# Shaping a nanobody against a VRR-NUC domain protein

We start with a 114-residue nanobody, the binder, set against a VRR-NUC domain-containing protein from Burkholderia.

Target sequence: MTKRRAPSVPLEHDEQVAFIKWVRLQYPDLLVWANANGGKRAKRTAILLKLEGVLAGVLDMTVARARGIYHGMYIEMKRRKGGSVSDEQKSMIAALRKEGYHCVVAKGWEEAAQRLREYMELGEPIYGKADIQTV

Starting nanobody: QVQLQESGGGLVQAGGSLRLSCAASGSILRIHAMGWYRQAPGKQREFVAISTPVKINYAGSVKGRFTISRDNAKNTVYLQMNSLEPEDTAVYYCNVEKGDRFYWGQGTQVTVSA

Backbone model:
Amino acid sequence: MTKRRAPSVPLEHDEQVAFIKWVRLQYPDLLVWANANGGKRAKRTAILLKLEGVLAGVLDMTVARARGIYHGMYIEMKRRKGGSVSDEQKSMIAALRKEGYHCVVAKGWEEAAQRLREYMELGEPIYGKADIQTV
Amino acid sequence: QVQLQESGGGLVQAGGSLRLSCAASGSILRIHAMGWYRQAPGKQREFVAISTPVKINYAGSVKGRFTISRDNAKNTVYLQMNSLEPEDTAVYYCNVEKGDRFYWGQGTQVTVSA
Repeated sequence: MTKRRAPSVPLEHDEQVAFIKWVRLQYPDLLVWANANGGKRAKRTAILLKLEGVLAGVLDMTVARARGIYHGMYIEMKRRKGGSVSDEQKSMIAALRKEGYHCVVAKGWEEAAQRLREYMELGEPIYGKADIQTV
Repeated sequence: QVQLQESGGGLVQAGGSLRLSCAASGSILRIHAMGWYRQAPGKQREFVAISTPVKINYAGSVKGRFTISRDNAKNTVYLQMNSLEPEDTAVYYCNVEKGDRFYWGQGTQVTVSA
């Protein structure tokens, strides 16, 4: 027995792995990546990571596709039960929304997949042509 | 759960005007964005106009002819459509962003005759 048997609620890591596998199959040309938030970098201090530009509360994944009025999408993955959103994450979500990004917090990979489908259904972005409007 | 009801569609001659309304009801706290999309027969749904707390955007094909406005107290968004053309004929759908979800109305038909 080389690894701990998961209970009925998968770990957040397992949910994110499942979601990424699904994305690669469903949208093979979609650029989606995990944001590195300074987690498992041994031998680095929090001070050094902050100096390198790591910010608290950055969401887990970036979807690099503009849709409708949005410049892109950020996804925070949580377990189906027991996950919580930190104050830093709430502040980051508010800031990203103000900058024109769609942000979701998904409890499990299936919810994340559904939110991505809804985002993709918004259609082509409006910022594809030079269309300058003076106010 | 947010329920959306569009109204104000109908038949109008080219050059005419219509005003669409979309009222949001149900769980309406913290609605961020309200806007309009349309779908012509045999075409995909396309963006028309949107209002957020910080900006208003229009599709290029409707700029200068359409005006979106929003009454936050009534959770209602309006689309004033002037100088209508036959190419504007479509089902117009209200769209609302609340939290991380999008909600759609049932649509209202706009028909512009030559």

All structures here are computed, and every effect rests on a prediction model's score for the interface, with nothing measured. Numbering runs sequentially along each chain and follows no antibody scheme.

The binder's CDR3 supplies the charged contacts: D100 pairs with target R115, and R101 with target E118. Beside them, binder F102 rests against target Y70, H102 and L122. CDR2 and the framework cover a hydrophobic patch formed by target I69, L122 and I126.

Each variant is built on, and compared with, the best design so far, which we call the parent sequence.

## 1. G99L/D100T

With G99L/D100T in CDR3, predicted affinity decreases. In the parent sequence, binder G99 hydrogen-bonds through its backbone to target R97, while D100 engages target V104, V105 and R115. Threonine cannot form the salt bridge to R115, and leucine restricts the backbone more than glycine. Either could matter, but the model finds no reliable placement to inspect.

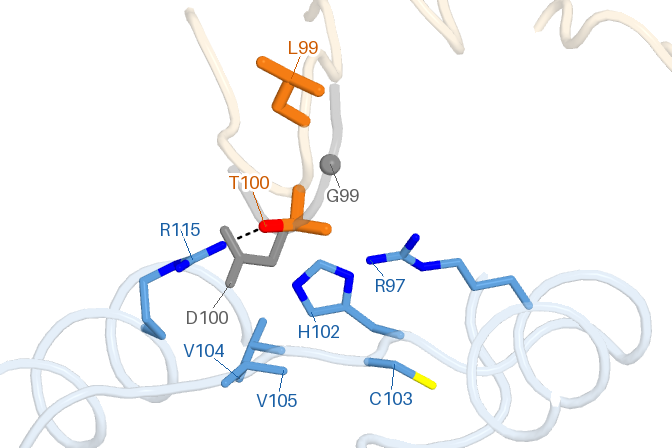
Binder mutations G99L/D100T near target R97, V104, V105 and R115, with old side chains gray, new ones orange and target residues blue. The close-ups each come from a single predicted structure, whose polar contacts are dashed; the description keeps to bonds found in a majority of the models.

## 2. G99L/D100N/F102L

G99L/D100N/F102L is disfavored by the calculation. Asparagine keeps aspartate's shape without its charge, and leucine removes the ring that lies against target Y70, H102 and L122. The binding mode is uncertain, so these are only possible causes.

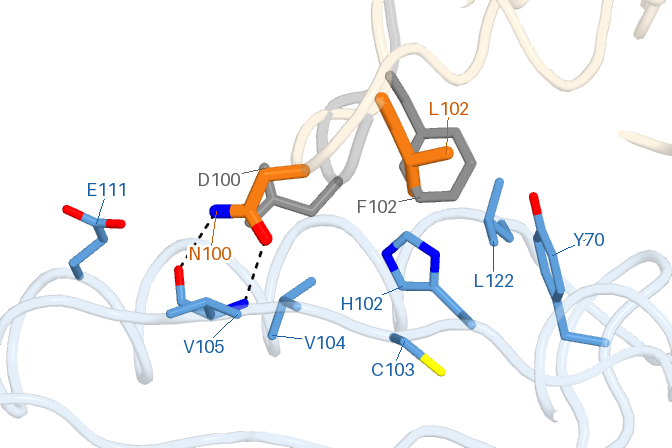
Binder mutations D100N/F102L beside target Y70, H102, V104 and L122.

## 3. D100N/F102L

D100N/F102L comes out far behind in the prediction. Losing the charge and the ring together therefore seems costly even with binder G99 intact. The previous variant, which adds G99L, fares less badly, but neither has a dependable pose to explain the difference.

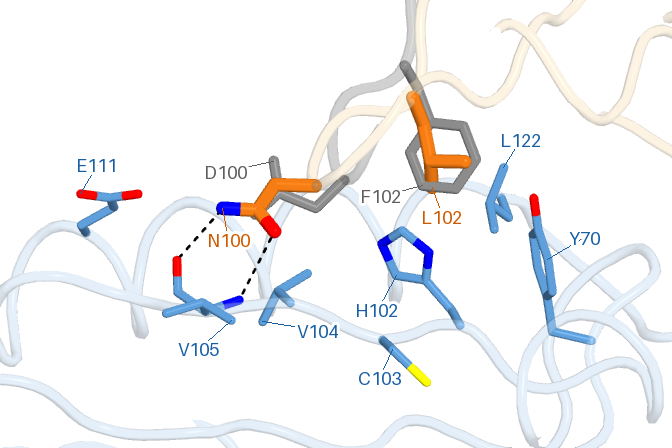
Binder mutations D100N/F102L with target Y70, H102, V105 and L122.

## 4. Y58N/R101S

Y58N/R101S is expected to reduce affinity sharply. Binder Y58, in CDR2, has no consistent contact at this stage. Binder R101 lies against the like-charged target R115 but also forms a salt bridge with target E118. That bridge may outweigh the repulsion, though two mutations and an unresolved complex leave the question open.

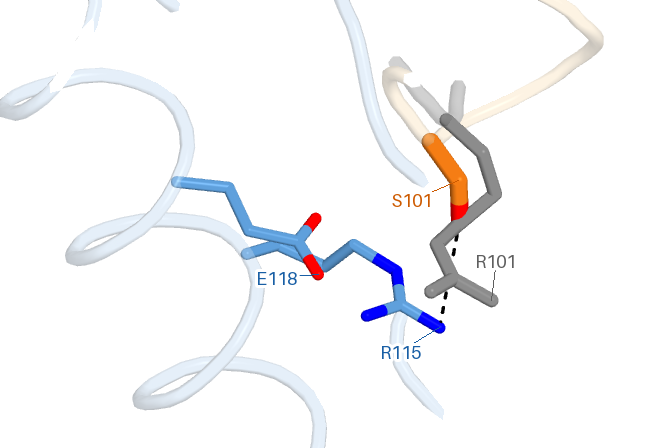
Binder mutation R101S near target R115 and E118.

## 5. E97Y/D100S

By the score, E97Y/D100S is inferior to the parent sequence. Binder E97 touches and hydrogen-bonds to target Y70, and D100 pairs with target R115. Removing both acids plausibly weakens CDR3's attraction to this arginine-bearing surface. The model cannot place the variant with confidence.

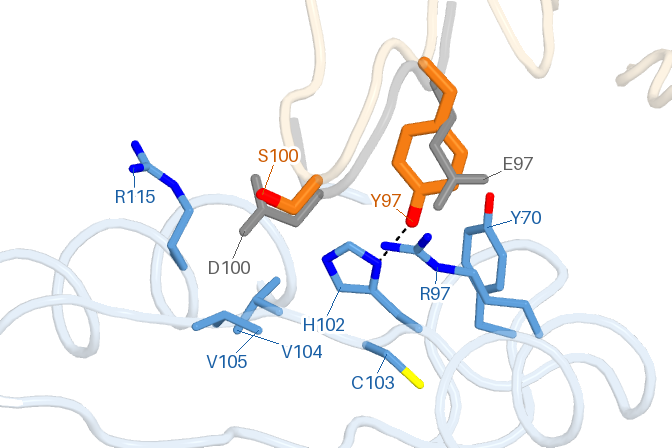
Binder mutations E97Y/D100S among target Y70, R97, H102 and R115.

## 6. G99W/D100S/R101T

Predicted affinity decreases steeply for G99W/D100S/R101T. The side chains behind both CDR3 salt bridges, to target R115 and E118, are gone, and a bulky tryptophan replaces glycine. No convincing pose emerges, and we cannot divide the blame.

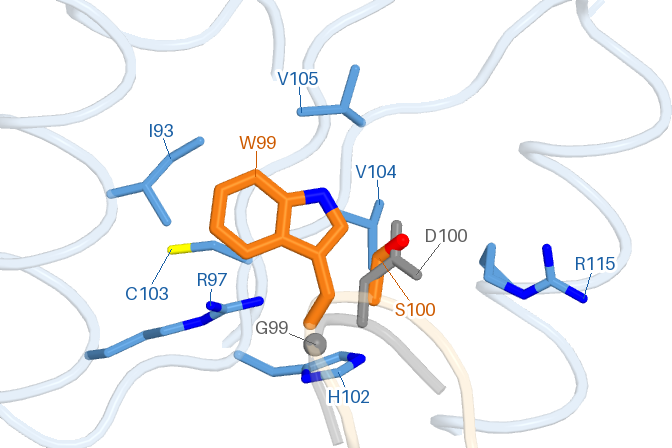
Binder mutations G99W/D100S near target I93, R97, V104 and R115.

## 7. K55R/I56L/N57I

K55R/I56L/N57I, in CDR2, is favored by the calculation and becomes the parent sequence.

The binder shifts on the target. Position 55 trades a hydrogen bond to target Y127 for one to the backbone of target K98, and also leans on target I132. Position 56, previously without a stable partner, pairs backbone to backbone with target Q133 and touches target V135. Position 57 moves from target I126 to I69 and I132, greasy neighbors that suit isoleucine. Elsewhere, binder H32 gains contact with target R97, and binder R45 bonds to the backbone of target E121.

The benefit probably comes from CDR2 settling along the target's C-terminal strand, but no single mutation can be credited.

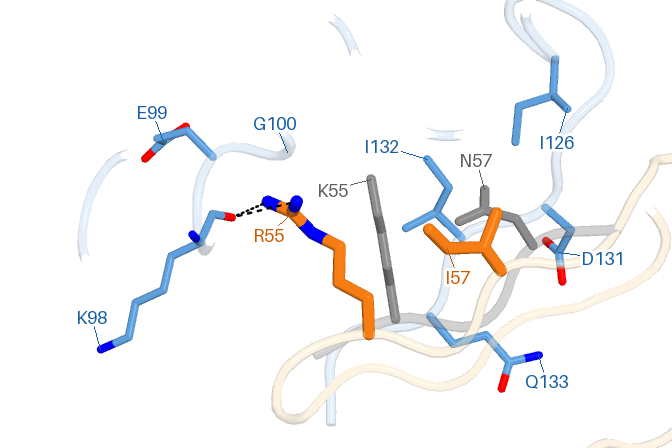
Binder mutations K55R/N57I near target K98, I126, I132 and Q133.

## 8. H32Y/F102L

H32Y/F102L is strongly disfavored by the calculation. In the new parent sequence, binder H32 in CDR1 hydrogen-bonds to target R97, and binder F102 nestles among target Y70, H102, E118, Y119 and L122. Leucine may fill that site poorly, consistent with the earlier F102L variants. However, H32Y could also contribute, and the geometry is too uncertain to tell.

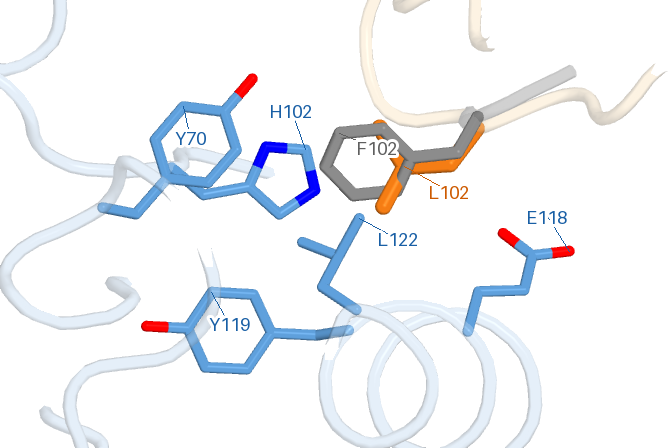
Binder mutation F102L among target Y70, H102, E118, Y119 and L122.

## 9. V54L/K98D

With V54L/K98D, predicted affinity increases, and we carry both mutations forward. Binder position 54 keeps its backbone bond to target V135, and position 98 has no lasting contact before or after. Binder E97 gains a salt bridge with target R97, while binder H32 and R55 each lose a hydrogen bond.

The mutated residues' own contacts do not explain the gain. One possibility is that a more negative CDR3 better suits the nearby target arginines.

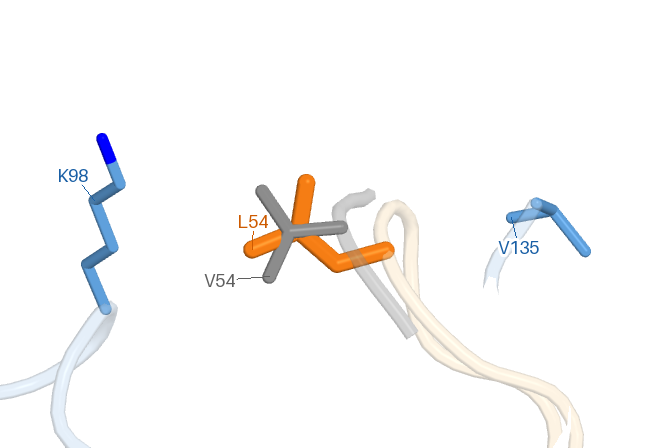
Binder mutation V54L beside target K98 and V135.

## 10. H32Y/G99L/D100T

H32Y/G99L/D100T is far inferior by the score. Binder Y32 still touches target R97, and L99 adds contact with target K90 and I93. In the parent sequence, however, binder D100 now forms its salt bridge with target R97. Threonine loses that bridge and the contacts with target H102 and V104, holding only to V105. Binder E97 also loses its packing against target Y70 and H102. The added hydrophobic contact apparently does not compensate.

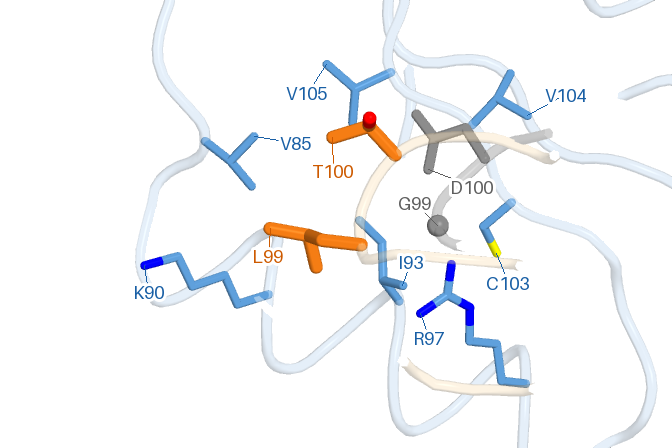
Binder mutations G99L/D100T near target K90, I93, R97 and V105.

## 11. I50V/Y58R/D100R

For I50V/Y58R/D100R, we see a large decrease in predicted affinity. Binder V50 still meets target I69. Binder R58 keeps tyrosine's backbone bond to target D131 and exchanges packing on target Q133 for a salt bridge with D131. But binder R100 only grazes target H102, V104 and R115, losing aspartate's bonds. A positive charge near target R97 and R115 is the likeliest problem.

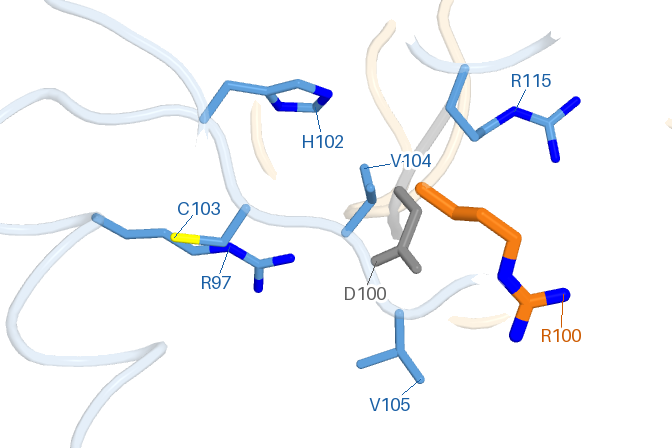
Binder mutation D100R near target R97, H102, V104 and R115.

## 12. T52Q/L54G/G99L

T52Q/L54G/G99L is expected to reduce affinity greatly. Binder position 52 remains at the fringe of the interface, G54 keeps the backbone bond to target V135, and L99 adds contact with target I93. Yet binder D100, though unchanged, loses its salt bridge with target R97, and binder R45 loses its bond to target E121. The mutations may be disturbing contacts indirectly.

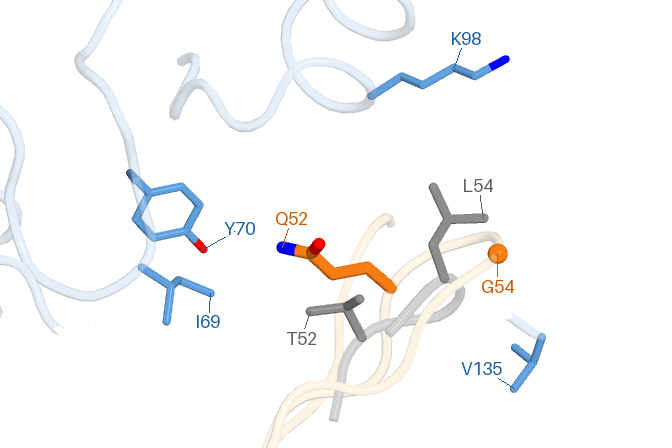
Binder mutations T52Q/L54G near target I69, Y70, K98 and V135.

## 13. H32Y/T52Q/G99L

The prediction puts H32Y/T52Q/G99L far behind the parent sequence. Binder Y32 stays against target R97, Q52 only brushes target I69, and L99 reaches target K90. Some backbone bonds appear, but binder E97 lets go of target H102, and binder R45 of target E121. A subtle repositioning may be responsible, although the contacts do not clearly account for so large an effect.

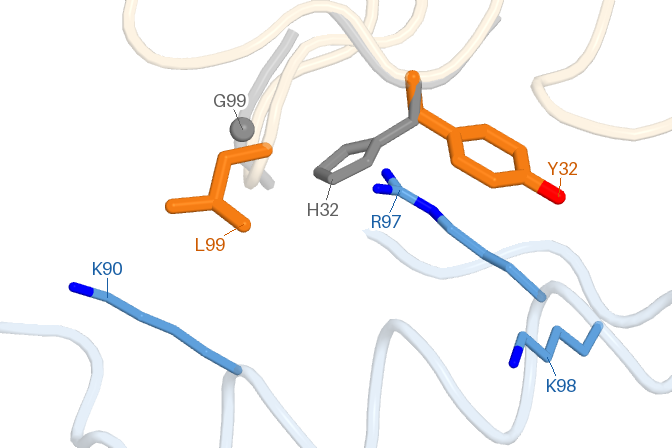
Binder mutations H32Y/G99L near target K90, R97 and K98, with the old binder laid onto the new pose.

## 14. H32Y/L54G/L56I

H32Y/L54G/L56I is heavily disfavored by the calculation. All three positions keep their contacts, with target R97, V135 and Q133. The losses lie elsewhere: binder Y58 no longer rests on target Q133, nor binder E97 on target Y70 and H102. Glycine's flexibility or isoleucine's branching might loosen CDR2, but H32Y, which appears only in losing variants, is also a suspect.

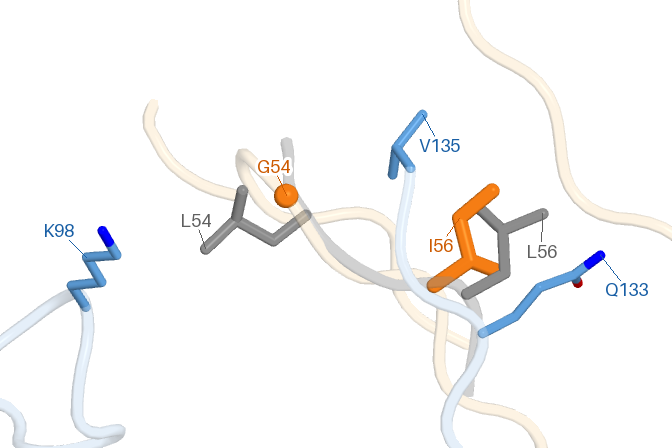
Binder mutations L54G/L56I beside target K98, Q133 and V135.

## 15. E97L/D100Q

E97L/D100Q comes out behind in the prediction. Binder L97 still touches target H102 but cannot hydrogen-bond to it or to target Y70. Binder Q100 retains contact with target V104 and V105. Both salt bridges to target R97 disappear, suggesting that packing alone does not replace these charges.

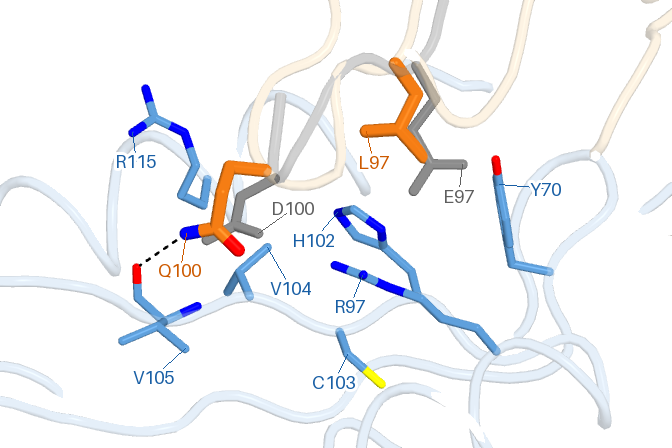
Binder mutations E97L/D100Q among target Y70, R97, H102 and V105.

## The resulting design

The best design is variant 9, which carries V54L/K55R/I56L/N57I/K98D. It is far superior to the start by the score, and its interface is modelled with moderate confidence.

Final nanobody: QVQLQESGGGLVQAGGSLRLSCAASGSILRIHAMGWYRQAPGKQREFVAISTPLRLIYAGSVKGRFTISRDNAKNTVYLQMNSLEPEDTAVYYCNVEDGDRFYWGQGTQVTVSA

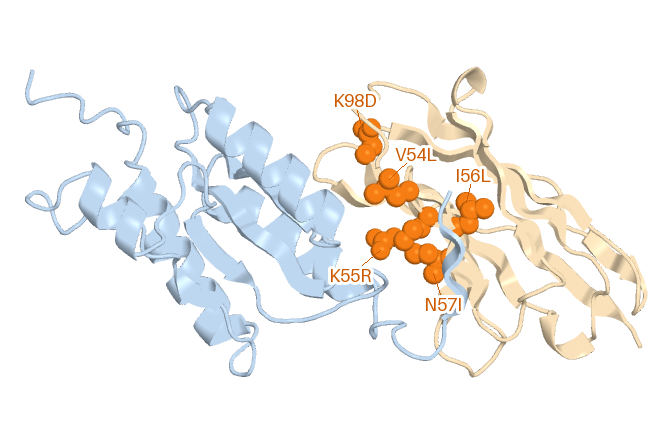
The whole final complex, with the target pale blue, the binder pale orange and side chains that differ from the start as orange spheres.

## What this target wants from a binder

The predictions favor a CDR2 that lies along the target's C-terminal strand. Binder positions 54, 56, 58 and 60 make backbone bonds to target V135, Q133, D131 and K129. Hydrophobic side chains suit this stretch, with binder L56 on target V135 and binder I57 against target I69 and I132. Binder K63 adds a salt bridge to target D131.

In CDR3, they favor acids at 97 and 100 facing target R97, arginine at 101 facing target E118, and an aromatic ring at 102 beside target Y70 and L122.

They disfavor variants that neutralize or reverse the charge at binder 100, shrink F102, enlarge H32 or G99, or put glycine at 54. Because every mutation was tested alongside others, these single-position preferences remain inferences.